The target is an NFACT RNA-binding domain-containing protein from a viral metagenome.

Target sequence: MYTEVFNGNYHIRLGKKQQENDNIIRTSPQTALWFHLKDFPSAHAVVTNIVKPGVYDKEVIIRAASLVKDNAKQGVNNLQKLSVNYLPIKNVKRTEIPGQVILTKTPKTIHI

Starting nanobody (VHH), numbered sequentially rather than by an antibody scheme: QVQLVETGGGLVQAGGSLRLSCATSGFIFGNYIMGWYRQAPGKERELVASITTRGFKIYADSVKGRFTISRDNAKNTISLEMNSLKPDDTAVYYCNIQRPLGGALDNWGQGTQVTVSS

Structure prediction before any mutation:
Amino acid sequence: MYTEVFNGNYHIRLGKKQQENDNIIRTSPQTALWFHLKDFPSAHAVVTNIVKPGVYDKEVIIRAASLVKDNAKQGVNNLQKLSVNYLPIKNVKRTEIPGQVILTKTPKTIHI
Amino acid sequence: QVQLVETGGGLVQAGGSLRLSCATSGFIFGNYIMGWYRQAPGKERELVASITTRGFKIYADSVKGRFTISRDNAKNTISLEMNSLKPDDTAVYYCNIQRPLGGALDNWGQGTQVTVSS
């Protein structure tokens, strides 16, 4: 599992395996932001604001999306811009398959 | 490309029942999730119920105990049995396929109107 403190107030976690992807979702606050590639298989990343829960600036959104993009399989991460979906954990539901999720709302998308 | 066609909407009085169906045309591969979402005027589209290829089901809290999702994997169809309907259930209902690949929610049908009168 990759972990990072960004700008002193954000914790970013990125799963390296489907069990880690599943655990990140299970253990994250409902206000955390979940990140995943829109059109390709991808690691899951979650950003938590440890100072102001639920508040995320553009810089951390770009950073988390970039981590997901850079972690993508070879060939995918060398594409032009990629679309990365994100939305609060409260709208991300786990299934019986580790790393598989159901989105209960339409996610936001950033192009990087 | 998979097309989705919703049927079974209509006007019904509160306490009544409806059964929605979603037919697919085209081939779908892998472990995919089918679901029903709804959108009332001025509101965001929201999940009503989802079902995986293995039969794992998720319901919105507002419909638990009243709605039942079912799936026919041989025909790649899903149904939503709606009982004890309330005016708050009034919305356009959409069928959706969410592929595990990419997690995208961008394969929608045209929708079917459900109107529940008091």

All structures and effects on binding described here are computed predictions, not laboratory measurements.

The first mutant combines T52H in CDR2 with D106E in CDR3, and the predicted effect on binding is strongly detrimental. In the parent sequence, binder T52 rests against target T95 and hydrogen-bonds to target E96, while binder D106 lies near the like-charged target D39. The mutant cannot be placed reliably on the target. Histidine may be too bulky, and glutamate retains the negative charge, but neither mutation can be blamed separately.

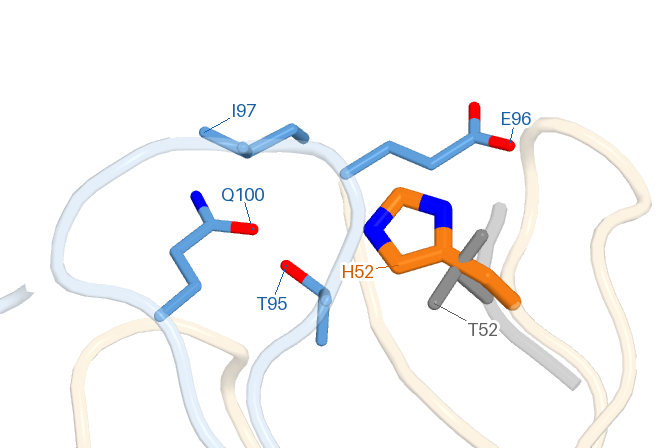
T52H beside target T95, E96, I97 and Q100, with the old side chain gray, the new one orange and target residues blue. Throughout, dashed lines are the polar contacts of just the one model drawn; the text goes by what most predictions agree on, which may be fewer bonds.

In this binder, S50N is predicted to reduce binding sharply. The small CDR2 serine sits against target I102, and with asparagine no dependable binding mode emerges. A larger polar group is probably hard to accommodate beside this aliphatic side chain, which offers the amide no hydrogen-bonding partner.

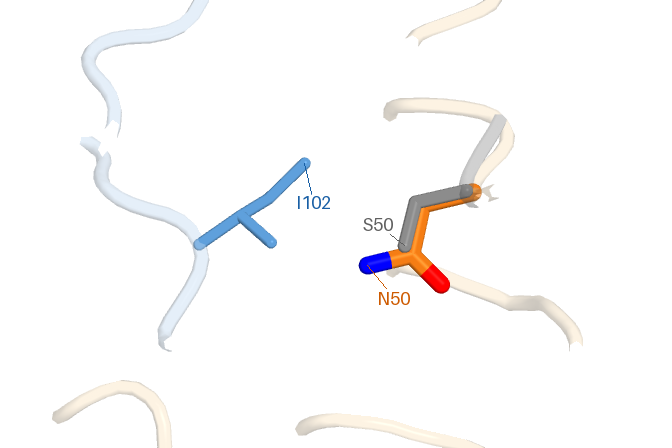
S50N beside target I102.

A mutant pairing S50W with P100H in CDR3 is expected to bind far more weakly than the parent sequence. The serine contacts target I102, whereas the proline only grazes target Q100. The new complex is too uncertain to interpret. Crowding at binder position 50 would fit the asparagine result, although removing the proline could also loosen CDR3.

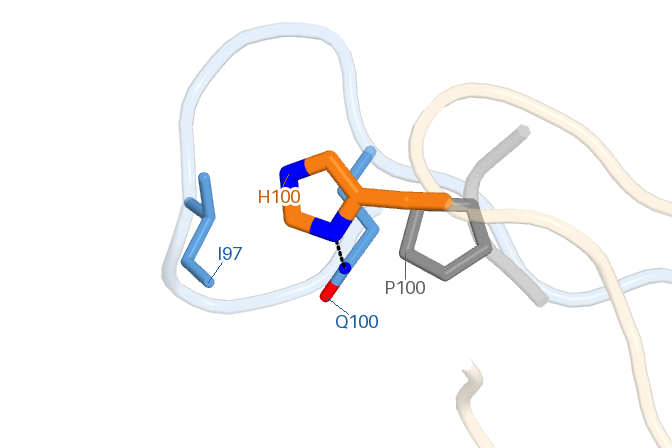
P100H near target I97 and Q100.

If we introduce G102L in CDR3, we see tighter predicted binding. The glycine offers a backbone hydrogen bond to target H36, whereas leucine lies against target D39, F40 and P41. The neighboring binder G103 gains backbone hydrogen bonds to target H36 and N85. The benefit plausibly comes from covering the nonpolar phenylalanine and proline while the backbone stays anchored. This mutant becomes the parent sequence.

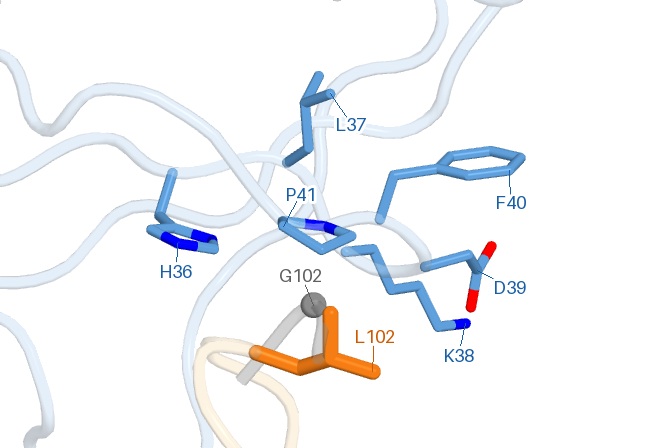
G102L alongside target H36 through P41.

The computed effect of R54I in CDR2 is strongly detrimental. Arginine only brushes target E96 and I97, and isoleucine packs against both. However, binder T52 loses its hydrogen bond to target E96, and binder N31 loses its contact with target I97 and its backbone hydrogen bond to target Q100. The added packing apparently cannot repay these losses, and removing a positive charge near a glutamate may add to the cost.

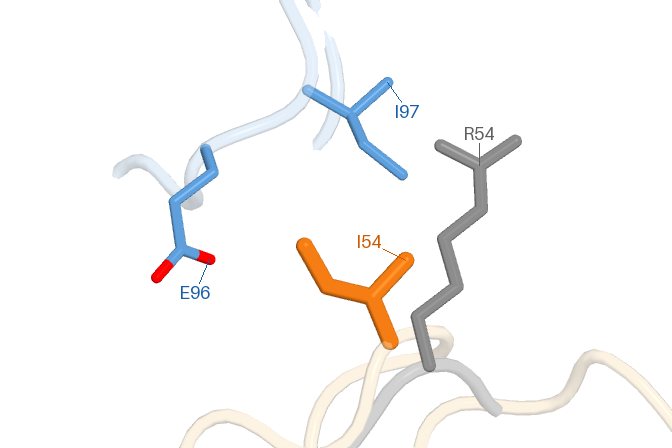
R54I beside target E96 and I97.

At the same position, R54W reduces predicted binding. Like arginine, tryptophan makes only glancing contact with target E96 and I97. Binder E46 gains packing against target K105, but binder N31 again lets go of target I97 and Q100. The large ring seems to sacrifice the charge without burying useful surface.

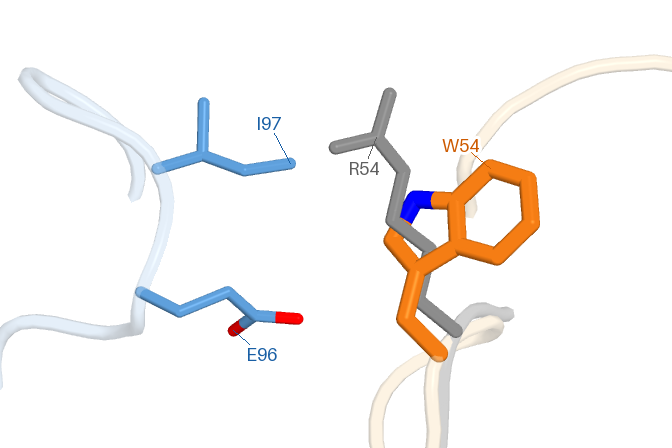
R54W beside target E96 and I97.

The CDR3 mutant A104V is modelled as binding more weakly than the parent sequence. Both side chains contact target K38, and binder T52 gains packing against target E96. Yet binder G103 loses its hydrogen bond to target H36, and both binder N31 contacts disappear. Valine branches close to the backbone and may distort this stretch of the loop.

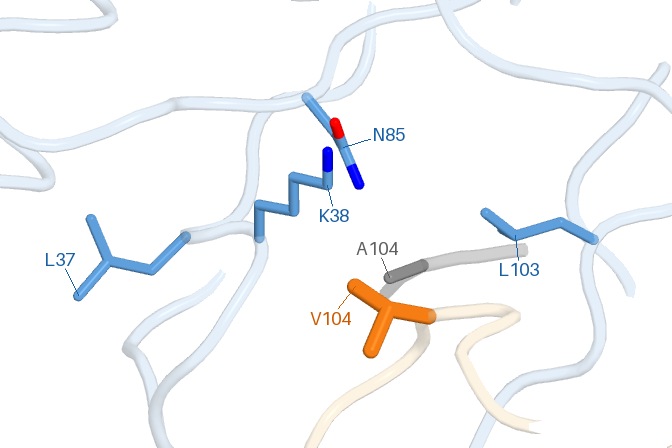
A104V among target L37, K38, N85 and L103.

Introducing L105R and D106S together in CDR3 gives much looser predicted binding. The leucine packs against target L103, whereas arginine merely skims target K38 and D39. Serine removes the like charge near target D39 but finds no lasting partner. Binder L102 also loses target F40, and the binder N31 contacts vanish. Lost hydrophobic packing may outweigh any electrostatic relief, though the two mutations are not separated.

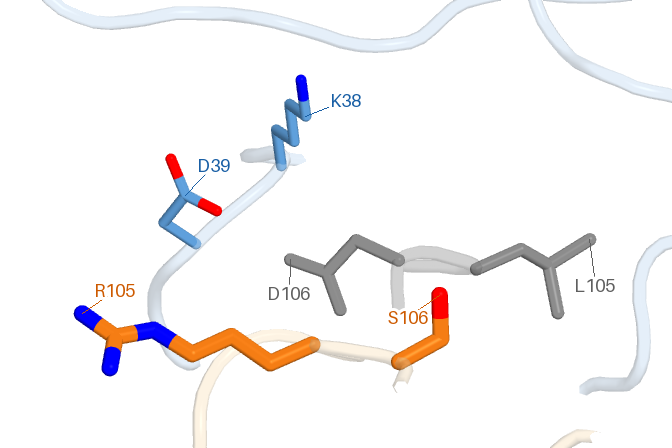
L105R and D106S near target K38 and D39, with the old binder superimposed on the new pose.

The predicted effect of combining I33L in CDR1 with D106S is strongly detrimental. Leucine touches target Q100 and I102, just as isoleucine does, and the serine again has no stable contact. Binder E46 gains packing against target K105, while binder N31 loses its hydrogen bond to target Q100. These modest changes do not explain so large a decline or show which mutation causes it.

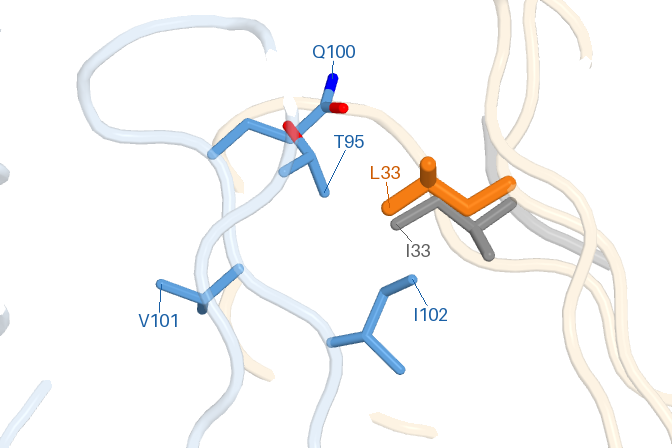
I33L among target T95, Q100, V101 and I102.

In this binder, F56V in CDR2 together with L105F reduces predicted binding. Binder F56 spans target T95 and E96, but valine reaches only the latter. The new phenylalanine at position 105 gives up the leucine's contact with target L103 and settles on nothing else. Binder R54 gains target I97, but binder I58 loses target I102 and binder N31 disengages. Thinner packing at both mutated sites is a likely cause.

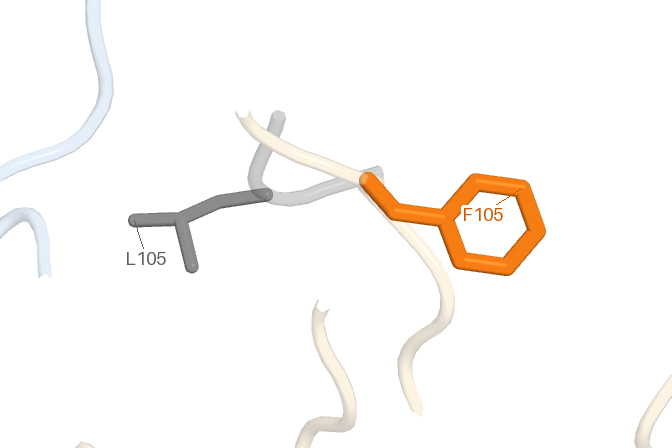
L105F, with the old binder superimposed on the new pose and no target residue close enough to draw.

Evaluated alone, L105F is expected to bind far more weakly than the parent sequence. Here the ring does reach the target, touching its L103, K105, T106 and P107. However, binder G103 loses its hydrogen bonds to target H36 and N85, as does binder N31 to target Q100. Fitting the ring may pull CDR3 off its anchors, so a side chain that touches more residues need not improve the interface.

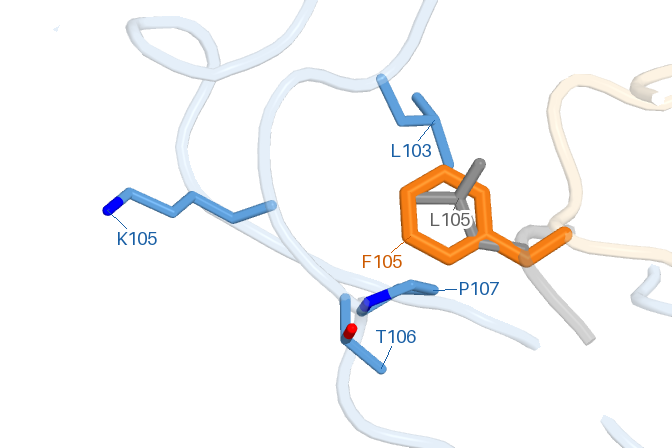
L105F beside target L103, K105, T106 and P107.

If we introduce T52R, we see much looser predicted binding. Threonine contacts target T95 and hydrogen-bonds to target E96. Although arginine could in principle pair with that glutamate, no credible complex is obtained. As with the mutant containing T52H, the result suggests that this site needs a compact side chain.

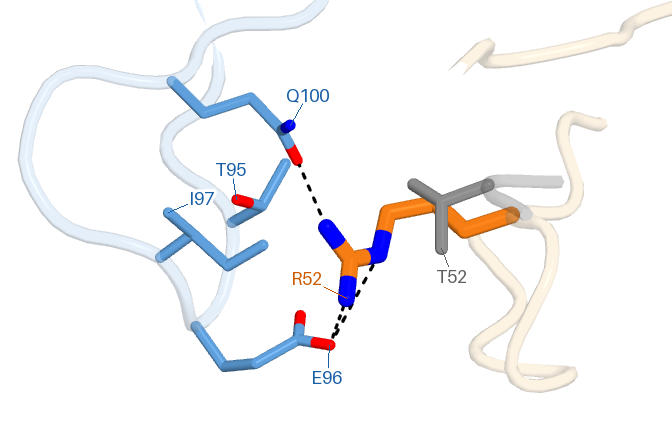
T52R near target T95, E96, I97 and Q100.

The computed effect of I33V is strongly detrimental. Valine is only one carbon shorter and still contacts target Q100 and I102. Elsewhere, binder E46 and R54 gain packing, but binder G103 loses its hydrogen bonds to target H36 and N85, and the histidine bonds to the backbone of binder L102 instead. The local contacts do not account for the penalty, which may reflect this reseating of CDR3.

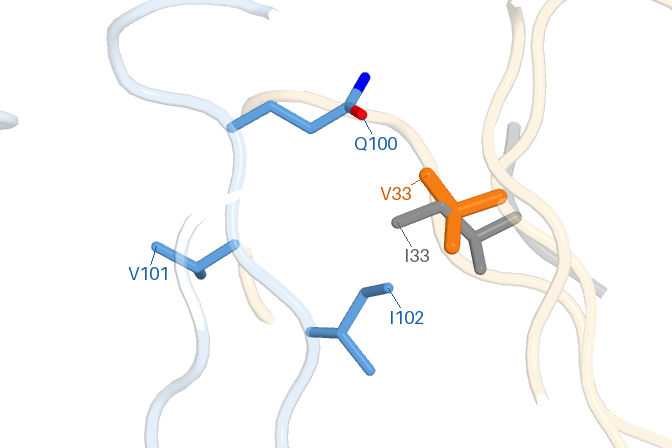
I33V beside target Q100, V101 and I102.

In CDR3, L101V is predicted to reduce binding. The leucine contributes a backbone hydrogen bond to target H36, which valine exchanges for contact with target P41. Binder T52 and R54 gain packing, but binder F56 loses target T95 and binder N31 loses target I97 and Q100. The shorter, β-branched residue may hold the loop in a less suitable shape.

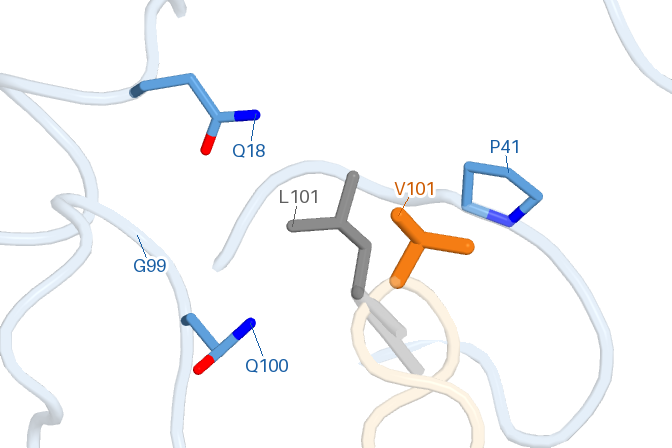
L101V among target Q18, P41, G99 and Q100.

The L101F mutant is expected to bind more strongly than the parent sequence. Phenylalanine preserves the backbone hydrogen bond to target H36 and adds packing against target Q18, I97, G99 and Q100. Binder L105 also gains target K105, although binder N31 loses target I97. The broad, flat ring appears to cover a surface that neither leucine nor valine engages. L101F joins G102L in the parent sequence.

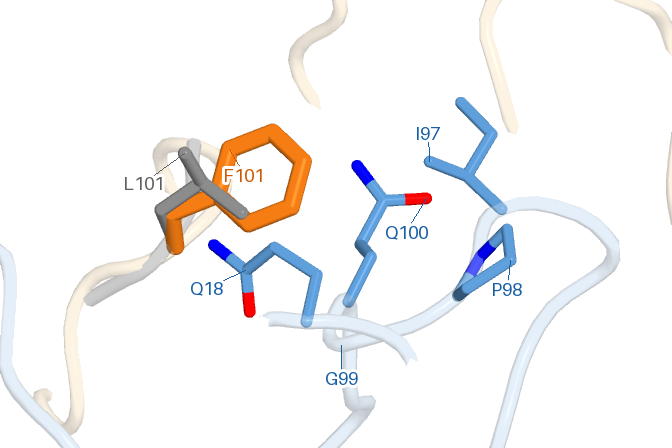
L101F among target Q18, I97, P98, G99 and Q100.

Introducing S50Y with F56R gives much looser predicted binding. Tyrosine retains the serine's contact with target I102, but arginine replaces packing against target T95 and E96 with a marginal approach to the glutamate. Binder I58 loses target I102, and binder Q98 and G103 lose hydrogen bonds to the backbones of target V101 and L37, respectively. Bulk at position 50 may wedge the surfaces apart, though this pair alone cannot establish that.

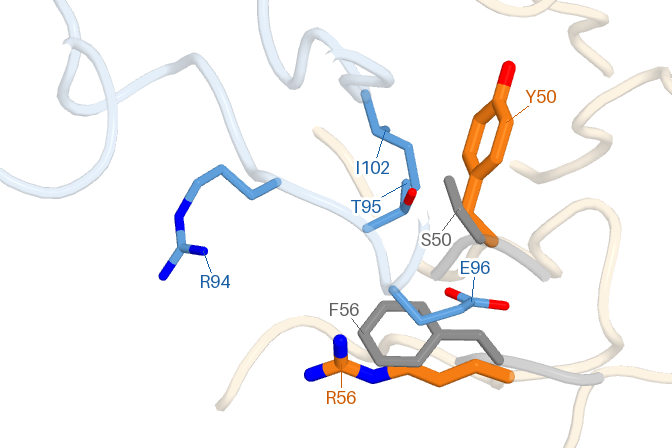
F56R and S50Y near target R94, T95, E96 and I102.

The predicted effect of I33G is strongly detrimental. Without a side chain, this position no longer holds target Q100 and I102, and the binder shifts on the target. New contacts form, including binder F101 with target W34, but framework Y37 of the binder loses its hold on target L103 and T104, and binder S50 leaves target I102. The isoleucine seems to set the orientation of the whole binder.

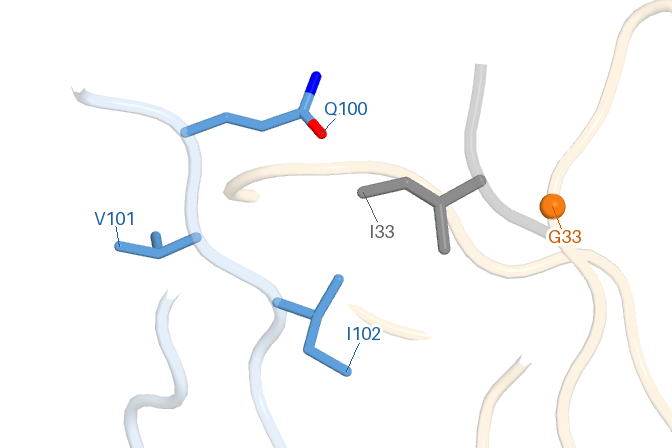
I33G beside target Q100, V101 and I102.

On its own, F56R leaves predicted binding essentially unaltered, and it is not carried forward. Arginine again gives up the ring's packing against target T95 and E96, and binder I58 and L105 lose contacts. In possible compensation, binder T53 hydrogen-bonds to target Q100 and binder R54 packs against target E96. This tolerance points to S50Y as the main liability in the earlier pair.

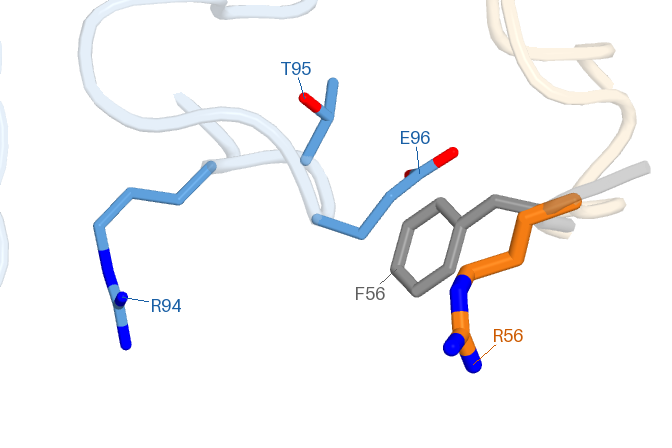
F56R near target R94, T95 and E96.

A mutant combining N31K in CDR1 with G103P in CDR3 is expected to bind more strongly than the parent sequence. The asparagine by now only grazes target Q100, and lysine makes no persistent contact. Proline, lacking a backbone NH, trades the glycine's hydrogen bonds to target H36, L37 and N85 for packing against target W34, H36, V101 and L103. Binder L47, I58 and P100 gain contacts, while binder S50, F101 and L102 give some up. Nonpolar burial and a stiffer loop could explain the gain, but neither mutation is tested alone. Both are kept.

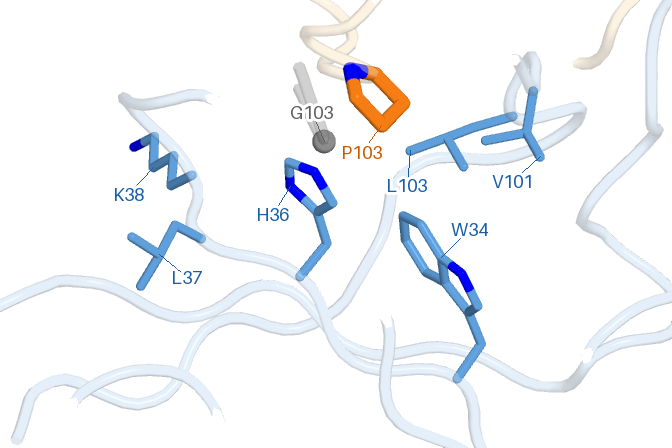
G103P among target W34, H36, L37, K38, V101 and L103.

The best design overall carries N31K, L101F, G102L and G103P. Its interface is modelled with confidence, and it is predicted to bind far better than the starting nanobody.

Final sequence: QVQLVETGGGLVQAGGSLRLSCATSGFIFGKYIMGWYRQAPGKERELVASITTRGFKIYADSVKGRFTISRDNAKNTISLEMNSLKPDDTAVYYCNIQRPFLPALDNWGQGTQVTVSS

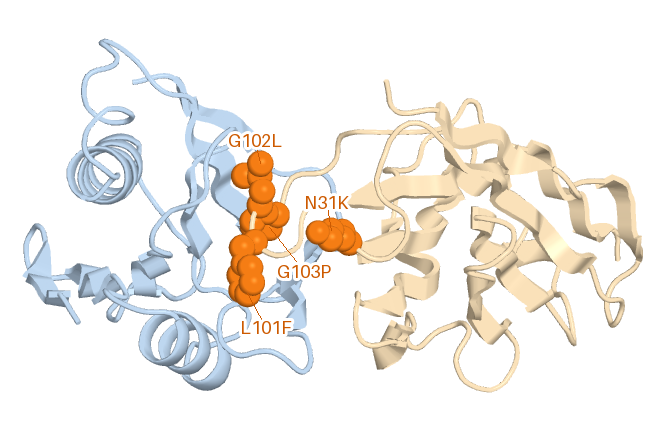
The final complex, with the target pale blue, the binder pale orange and side chains that differ from the start as orange spheres.

Against this target, the predictions favor a hydrophobic CDR3 of a particular shape. It has an aromatic ring at binder position 101 against target Q18, I97, G99 and Q100, and leucine at 102 against target D39 and F40. Proline at 103, assessed only alongside N31K, covers target W34, H36, V101 and L103. Alanine is preferred to valine at binder position 104, and leucine to phenylalanine at 105.

They also favor preserving the grip on the target segment from T95 to T104. Binder I33 supplies a closely fitted aliphatic side chain against target Q100 and I102, supported by binder L47 and I58, and the small hydroxyl-bearing T52 of the binder pairs with target E96. Binder Y37, L47 and Q98 hydrogen-bond to the target backbone. Arginine fares better than the hydrophobic replacements at binder position 54, while position 56 accepts phenylalanine or arginine. The changes to avoid are larger residues at binder positions 50 and 52, smaller ones at 33, and, in most cases, added bulk that costs hydrogen bonds elsewhere in the interface.